# Exploring a nanobody's interface with a STAS domain

The surface this nanobody covers is a patch of hydrophobic helix side chains, bordered by acidic residues and an arginine. It belongs to a STAS domain-containing protein from Streptomycetaceae.

Target sequence: MAMVYADGVLRVERVGPPSVVRLAGEVDADNCVHVRSALDAQRTGYAGDVCVDAAFLEFIDVAGVRTLVETAGRMPSGLSVVVRSASVELCDLVSLAGWDGAPGLVLEKAVQR

Starting nanobody: DVQLVESGGGLVQAGGSLRLSCAASGFSIRNDLMYWGRQAPGKGREWVSGINPDSTIIAYASSVKGRFTISRDNAKNTLYLQMNNLKPEDTALYYCARYSDDPDDPLQYWGQGTQVTVSS

Folding the sequences together gives this model.
Amino acid sequence: MAMVYADGVLRVERVGPPSVVRLAGEVDADNCVHVRSALDAQRTGYAGDVCVDAAFLEFIDVAGVRTLVETAGRMPSGLSVVVRSASVELCDLVSLAGWDGAPGLVLEKAVQR
Amino acid sequence: DVQLVESGGGLVQAGGSLRLSCAASGFSIRNDLMYWGRQAPGKGREWVSGINPDSTIIAYASSVKGRFTISRDNAKNTLYLQMNNLKPEDTALYYCARYSDDPDDPLQYWGQGTQVTVSS
């Protein structure tokens, strides 16, 4: 596990193997560049899907969702950004912005009780 | 020049209702995705509700679905949140935000918000 970025509201960690980008805390327009950097490093540094663990992601705004969508659009054919434990709120933002069919983006919803 | 001003907050008893307004100036909301967020003291931010430009796609956080109604009046350049059956856990600073799909005009969140306090 390697810390990629941390501030008072967001932590971005690389965990594995297999390597996964874990997001904890809050993502917004002010810090989403650090999420983009981590995903791009994963995309160019490893074969296969880019896996994002969103289980500890407490907040994401539309700028953060756009970061996921744009990275997914840069994935090679047949590979995806896979967001694990995507909250209902994250999935709703994707739909609200019209990005349900974004190429290369896979949302795996969190298990709800 | 670009400004979002929230109003309509206040103190209300549990079970009560409030209507929030978000007046935009310096730009038109007509083509923007608009949303409400909230933040309770000492807590992280929480997404509440969003609405697309023509009101054809509307979403709510599960904690408010069925109790809150988002709407917009593009002619008045104003976003609204009708909050019914308020609960103490709805106590928070409520803020509105907009998102433009122009990559050079990132999401901006403007104004100081409006306080909603729900007493039990």

All structures and outcomes here are computed predictions, with no binding measured. Numbering is sequential along each chain and follows no antibody scheme.

At the start, binder L33, Y35, I57 and Y99 cover the patch around target V62, L96 and A97. In the binder's framework, W47 rests on target E89 and L93, while R45 forms salt bridges with target E26 and D28. Each variant makes substitutions in the baseline, the best binder design so far, and is compared with it.

## Y35->M/G50->R/D101->G

Binder Y35, in CDR1, rests on target V62, while G50 and D101 graze target L96 and R66, respectively. The variant comes out far behind in the prediction. No reliable pose emerges, though one possibility is that arginine needs more room than the glycine site offers.

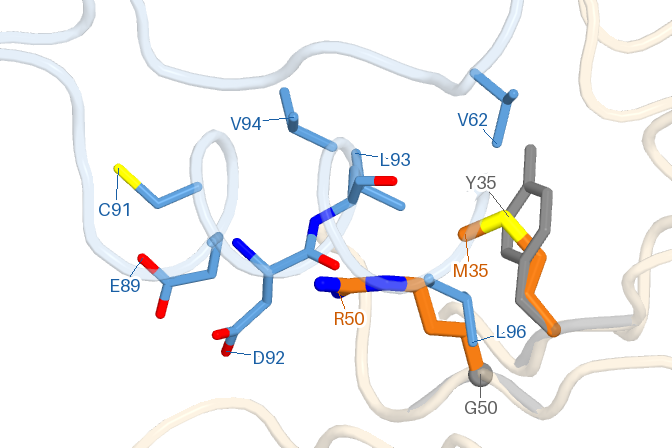
G50->R and Y35->M overlaid on the baseline pose, with old side chains gray, new ones orange, and target residues including V62, L93 and L96 blue. The close-ups each come from a single predicted structure, whose polar contacts are dashed; the discussion ignores those that don't recur across predictions.

## Y99->I/S100->E

In CDR3, Y99 lies against target V62, R66 and W99 and hydrogen-bonds to that arginine, which binder S100 only brushes. Replacing both is predicted to diminish binding sharply, leaving the pose uncertain. Isoleucine cannot supply the tyrosine's hydrogen bond, but the added glutamate could also be responsible.

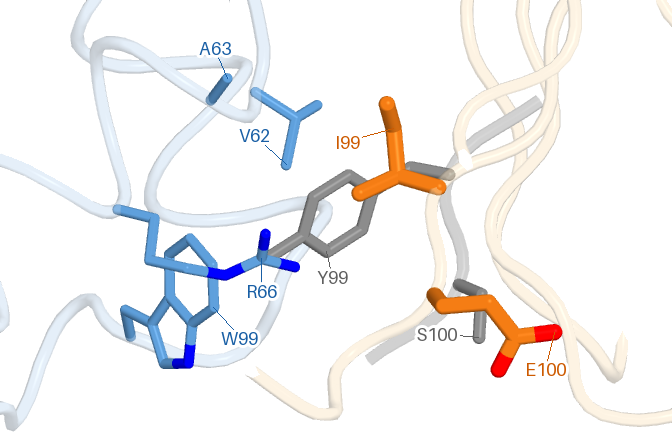
Y99->I and S100->E beside target V62, R66 and W99.

## Y35->R/D102->K

Positive charges replace Y35, which contacts target V62, and D102, which has no steady partner. This pair falls far behind in the prediction, with no dependable placement. A charge beside valine's hydrocarbon side chain may be costly to bury.

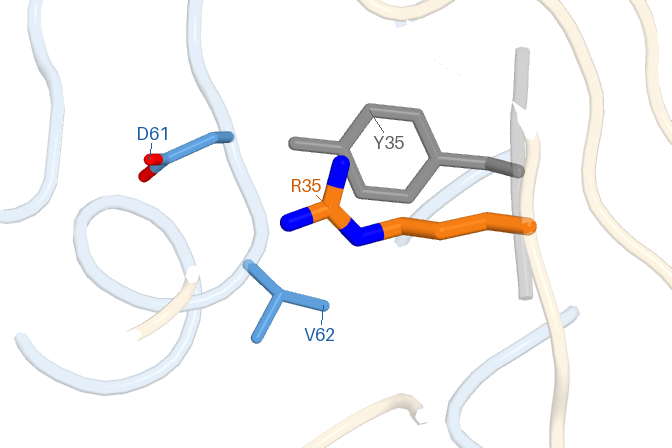
Y35->R near target D61 and V62.

## L33->F/G50->A/Y99->F

Binder L33 spans target V62, L96 and A97, G50 skims target L96, and Y99 hydrogen-bonds to target R66. These conservative-looking substitutions are predicted to diminish binding greatly. The complex is unresolved; extra bulk at two sites and a missing hydroxyl are plausible causes.

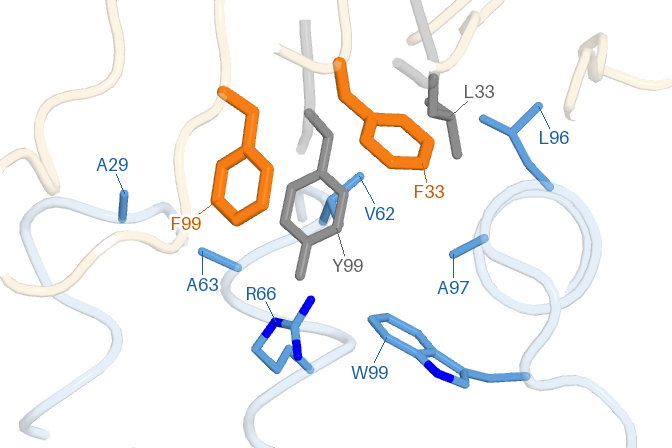
Y99->F and L33->F with target V62, R66, L96 and A97.

## Y35->H/N52->D/I57->V

Alongside Y35 on target V62, this variant alters two CDR2 residues: I57 sits on target L96, and N52 lightly touches it. The prediction puts it far behind, without a trustworthy pose. A shorter side chain and a new charge may suit that leucine poorly.

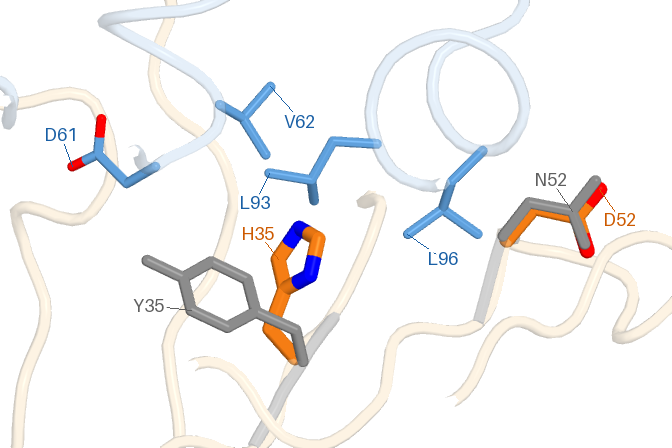
Y35->H and N52->D on the baseline pose, near target V62 and L96.

## L33->I/I51->M/N52->Y

All three original residues meet target L96, L33 closely and the others marginally. Changing them is predicted to diminish binding severely. No clear binding mode remains, so crowding by the larger tyrosine is only a guess.

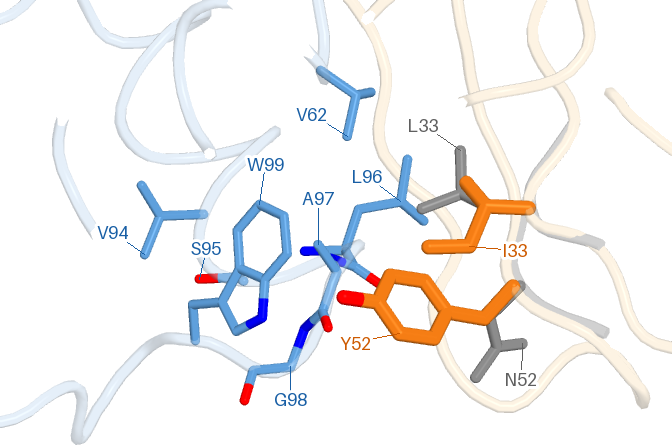
L33->I and N52->Y on the baseline pose, near target V62, L96 and A97.

## Y35->K/G50->A/I51->F

Binder Y35 covers target V62, while G50 and I51 lie at the fringe of target L96. The variant lands far behind in the prediction and cannot be placed reliably. As with arginine earlier, a charge at position 35 may be unwelcome.

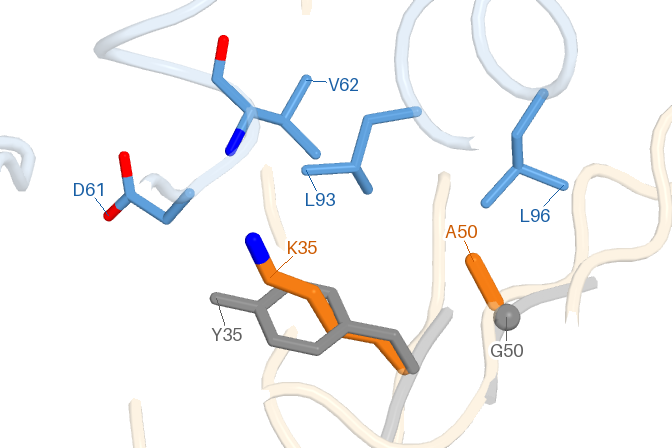
Y35->K and G50->A on the baseline pose, near target V62 and L96.

## L33->I/Y99->H

Binder L33 and Y99 share target V62 as a partner. Substituting both is predicted to diminish binding steeply, and the pose becomes doubtful. Disturbing two contacts with the same valine may leave it poorly covered.

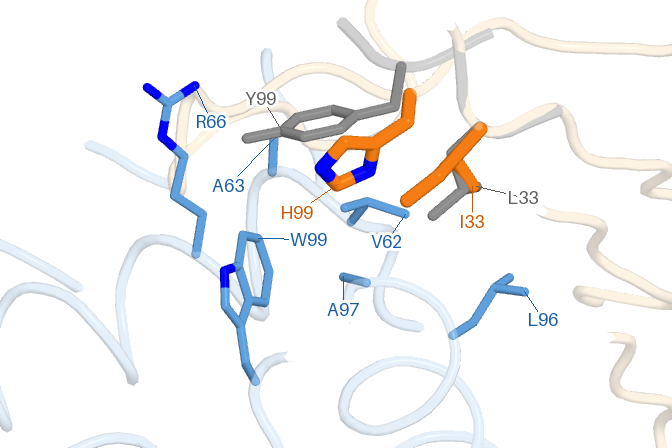
Y99->H and L33->I on the baseline pose, near target V62, R66 and L96.

## Y35->R/A59->Y

The small A59 fits against target D92, and Y35 against target V62. This variant finishes far behind in the prediction, with no settled pose. Arginine at 35 is a recurring suspect, although tyrosine might also overfill the alanine's space.

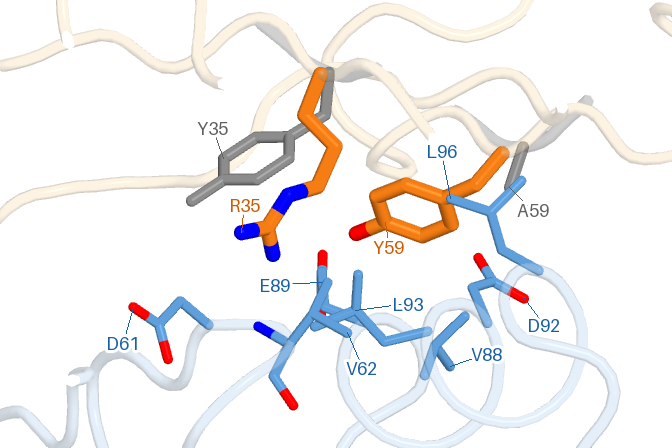
A59->Y and Y35->R on the baseline pose, near target V62, D92 and L93.

## S28->T/T56->S

Neither S28 in CDR1 nor T56 in CDR2 touches the target consistently. Predicted binding is essentially unchanged, and the baseline stays. The new residues also lack steady contacts, which probably explains why gaining or losing a methyl group matters little.

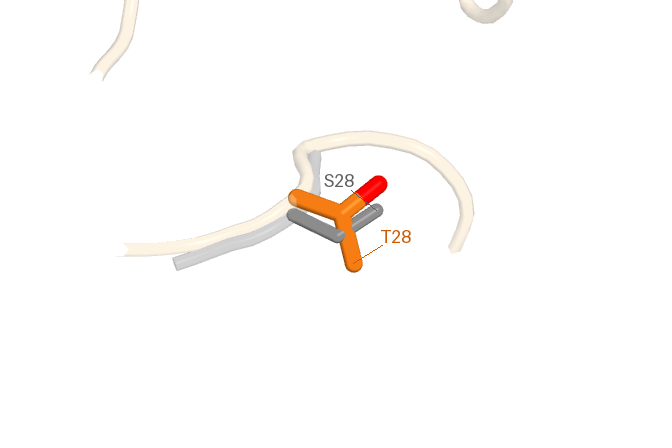
S28->T, with no target residue close enough to draw.

## I51->Y/Y99->T

Binder I51 grazes target L96, while Y99 contacts target V62, R66 and W99. The variant comes out about level in the prediction and is not kept.

Binder Y51 still only grazes the leucine, and T99 retains just target V62. Elsewhere, binder N52 now presses against target L96 and hydrogen-bonds to its backbone, while binder A59 leaves target D92. The gains may offset the losses. Tyrosine at 99 is thus replaceable in this setting, so its lost hydrogen bond is at best a partial explanation for earlier setbacks.

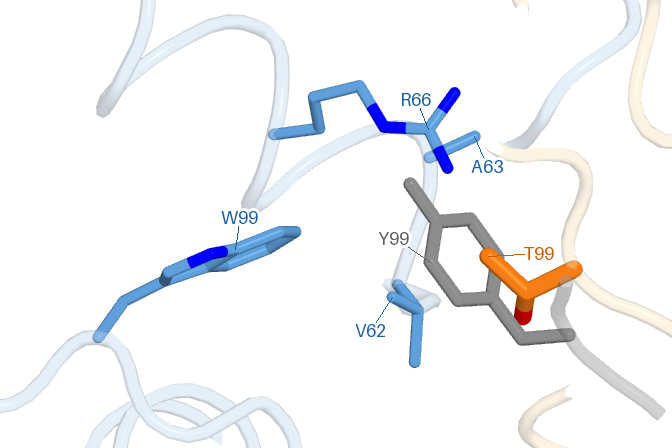
Y99->T beside target V62, R66 and W99.

## L33->P/Y99->P/S100->I

Binder L33 and Y99 cover the hydrophobic patch, and S100 brushes target R66. Together the substitutions are predicted to diminish binding heavily, yielding no credible pose. Proline restricts the backbone and lacks an amide hydrogen, so two of them may distort the binding loops.

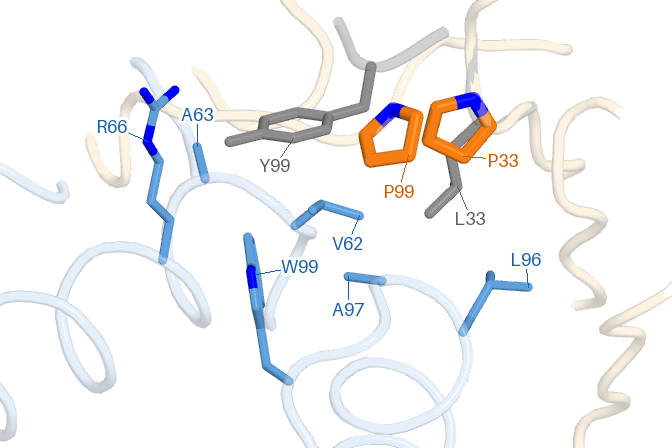
Y99->P and L33->P on the baseline pose, near target V62, R66 and L96.

## L33->I/L107->I

Binder L33 contacts target V62, L96 and A97, whereas L107 just reaches target A29. Predicted binding holds about steady, so the starting design remains the baseline. Binder I33 keeps target L96 and A97 but loses the valine, and I107 has no steady partner. This tolerance suggests that the earlier losses involving L33->I depend on its companion substitutions.

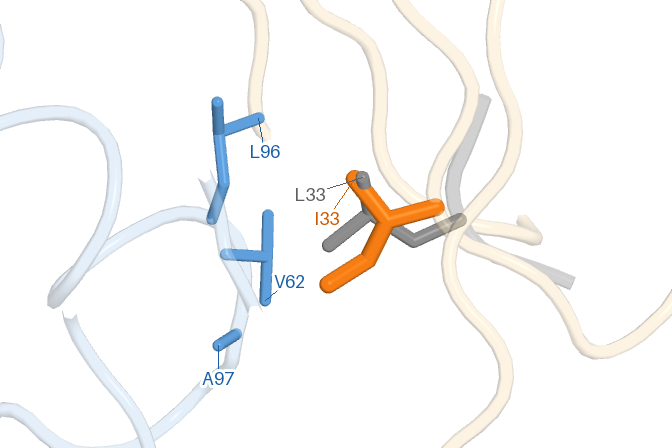
L33->I with target V62, L96 and A97.

## P103->G/D105->T

Both original residues sit in CDR3 without lasting target contacts. The pair is predicted to boost binding and joins the baseline.

Neither new residue gains a steady partner, but binder Q108 now leans on target D61, while binder Y99 loses its packing against target R66. These contacts do not clearly explain the gain. Removing a rigid proline and a charge may let the loop settle differently.

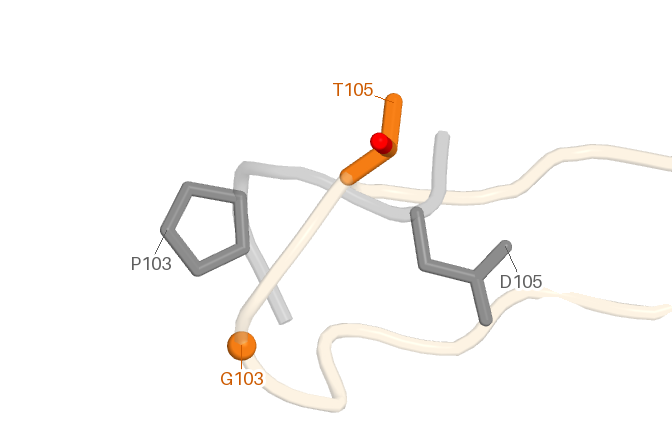
P103->G and D105->T, with the old binder overlaid on the new pose and no target residue close enough to draw.

## Y35->N/I57->K

Binder Y35 rests on target V62, and I57 on target L96. This variant comes out ahead in the prediction, and both substitutions carry forward.

Binder N35 only skims target V62 and L93. The new K57 keeps the contact with target L96, hydrogen-bonds to the backbone of target S95 and forms a salt bridge with target D100. Binder Y99 also regains its packing against target R66. Lysine plausibly suits this edge because its hydrocarbon stem covers leucine while its charged tip reaches polar groups, though its effect cannot be separated from the asparagine's.

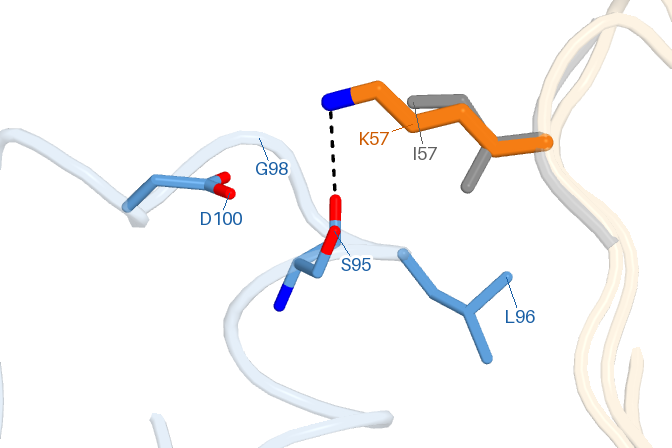
I57->K with target S95, L96 and D100.

## D101->Y/P106->D/Q108->D

In the baseline's CDR3, D101 brushes target W99, P106 has no steady partner, and Q108 lies against target A29 and D61. The three substitutions are predicted to boost binding, giving a new baseline.

Binder Y101 now rests on target A97, D108 forms a salt bridge with target R66, and D106 remains unengaged. Binder Y99 adds packing and a hydrogen bond to target D61, and the backbone of binder S100 hydrogen-bonds to target R66. In exchange, binder L33 leaves target V62, W47 leaves target L96, and K57 loses its salt bridge. Better pairing with the arginine and added hydrophobic cover may outweigh those losses, but no single substitution can be credited.

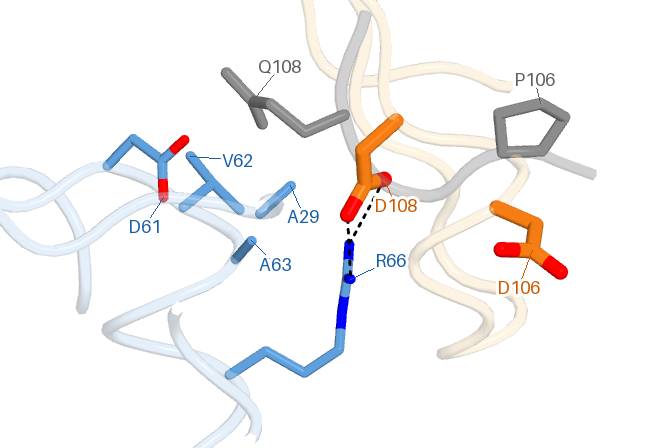
Q108->D and P106->D with target A29, D61 and R66.

## K57->E/T105->S

Binder K57 engages target S95 and L96, while T105 now lightly touches target A29, C32, A63 and R66. The variant drops far behind in the prediction and is set aside.

Binder E57 loses the hydrogen bond and scarcely reaches target L96, S105 grazes only target R66, and R45 loses its packing against target E26. Charge reversal is the likelier cause: glutamate cannot donate a hydrogen bond to a backbone carbonyl, and nearby target acids may repel it.

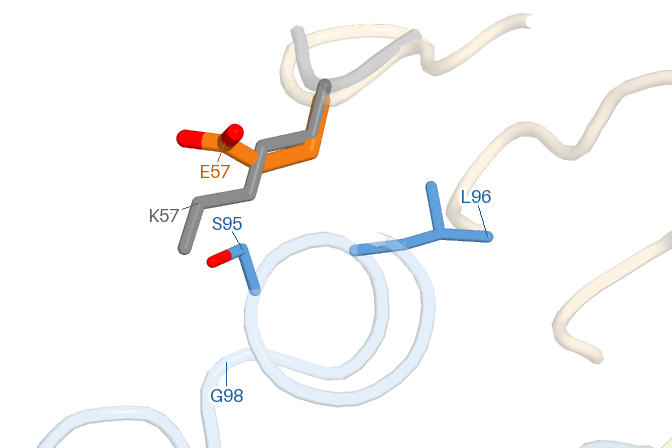
K57->E beside target S95, L96 and G98.

## The resulting design and what the target favors

The best design carries Y35->N/I57->K/D101->Y/P103->G/D105->T/P106->D/Q108->D. It comes out far ahead of the start in the prediction, with a confidently modelled interface.

Final sequence: DVQLVESGGGLVQAGGSLRLSCAASGFSIRNDLMNWGRQAPGKGREWVSGINPDSTKIAYASSVKGRFTISRDNAKNTLYLQMNNLKPEDTALYYCARYSYDGDTDLDYWGQGTQVTVSS

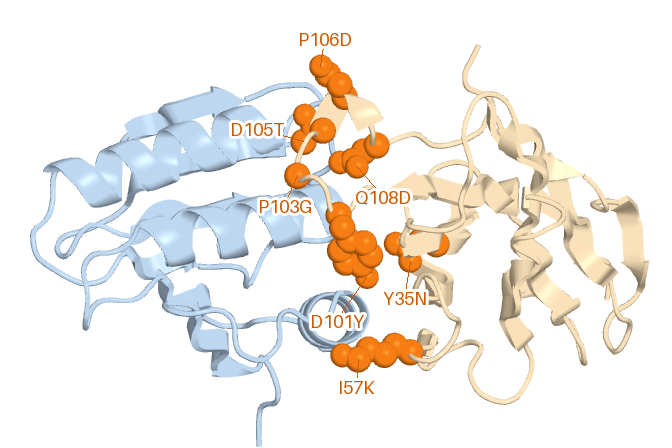
The final complex, with the target pale blue, the binder pale orange and side chains that differ from the start as orange spheres.

The predictions favor hydrophobic cover at the center and matched polar groups around it. Binder L33 and Y101 cover the patch at target L96 and A97, with isoleucine tolerated at 33. Binder Y99 links target V62 and D61, although threonine serves in one combination. At the rim, the favored choices are lysine at 57 for target S95 and L96, and an acid at 108 for target R66, which also meets the backbone of binder S100.

The binder's framework carries much of the remaining interface, though no alternatives are tested there. Its positive R45 pairs with target E26 and D28, while aromatic W47 covers target E89, D92 and L93, and W110 covers target D28, A29 and D30.

The predictions disfavor combinations with an acid at binder position 57, a positive charge at 35, anything larger than glycine at 50, or prolines at 33 and 99. Because every variant changes several residues, these preferences remain inferences. Position 35 shows the need for caution: several variants that alter it fall far behind, yet the small, neutral asparagine there belongs to the best design.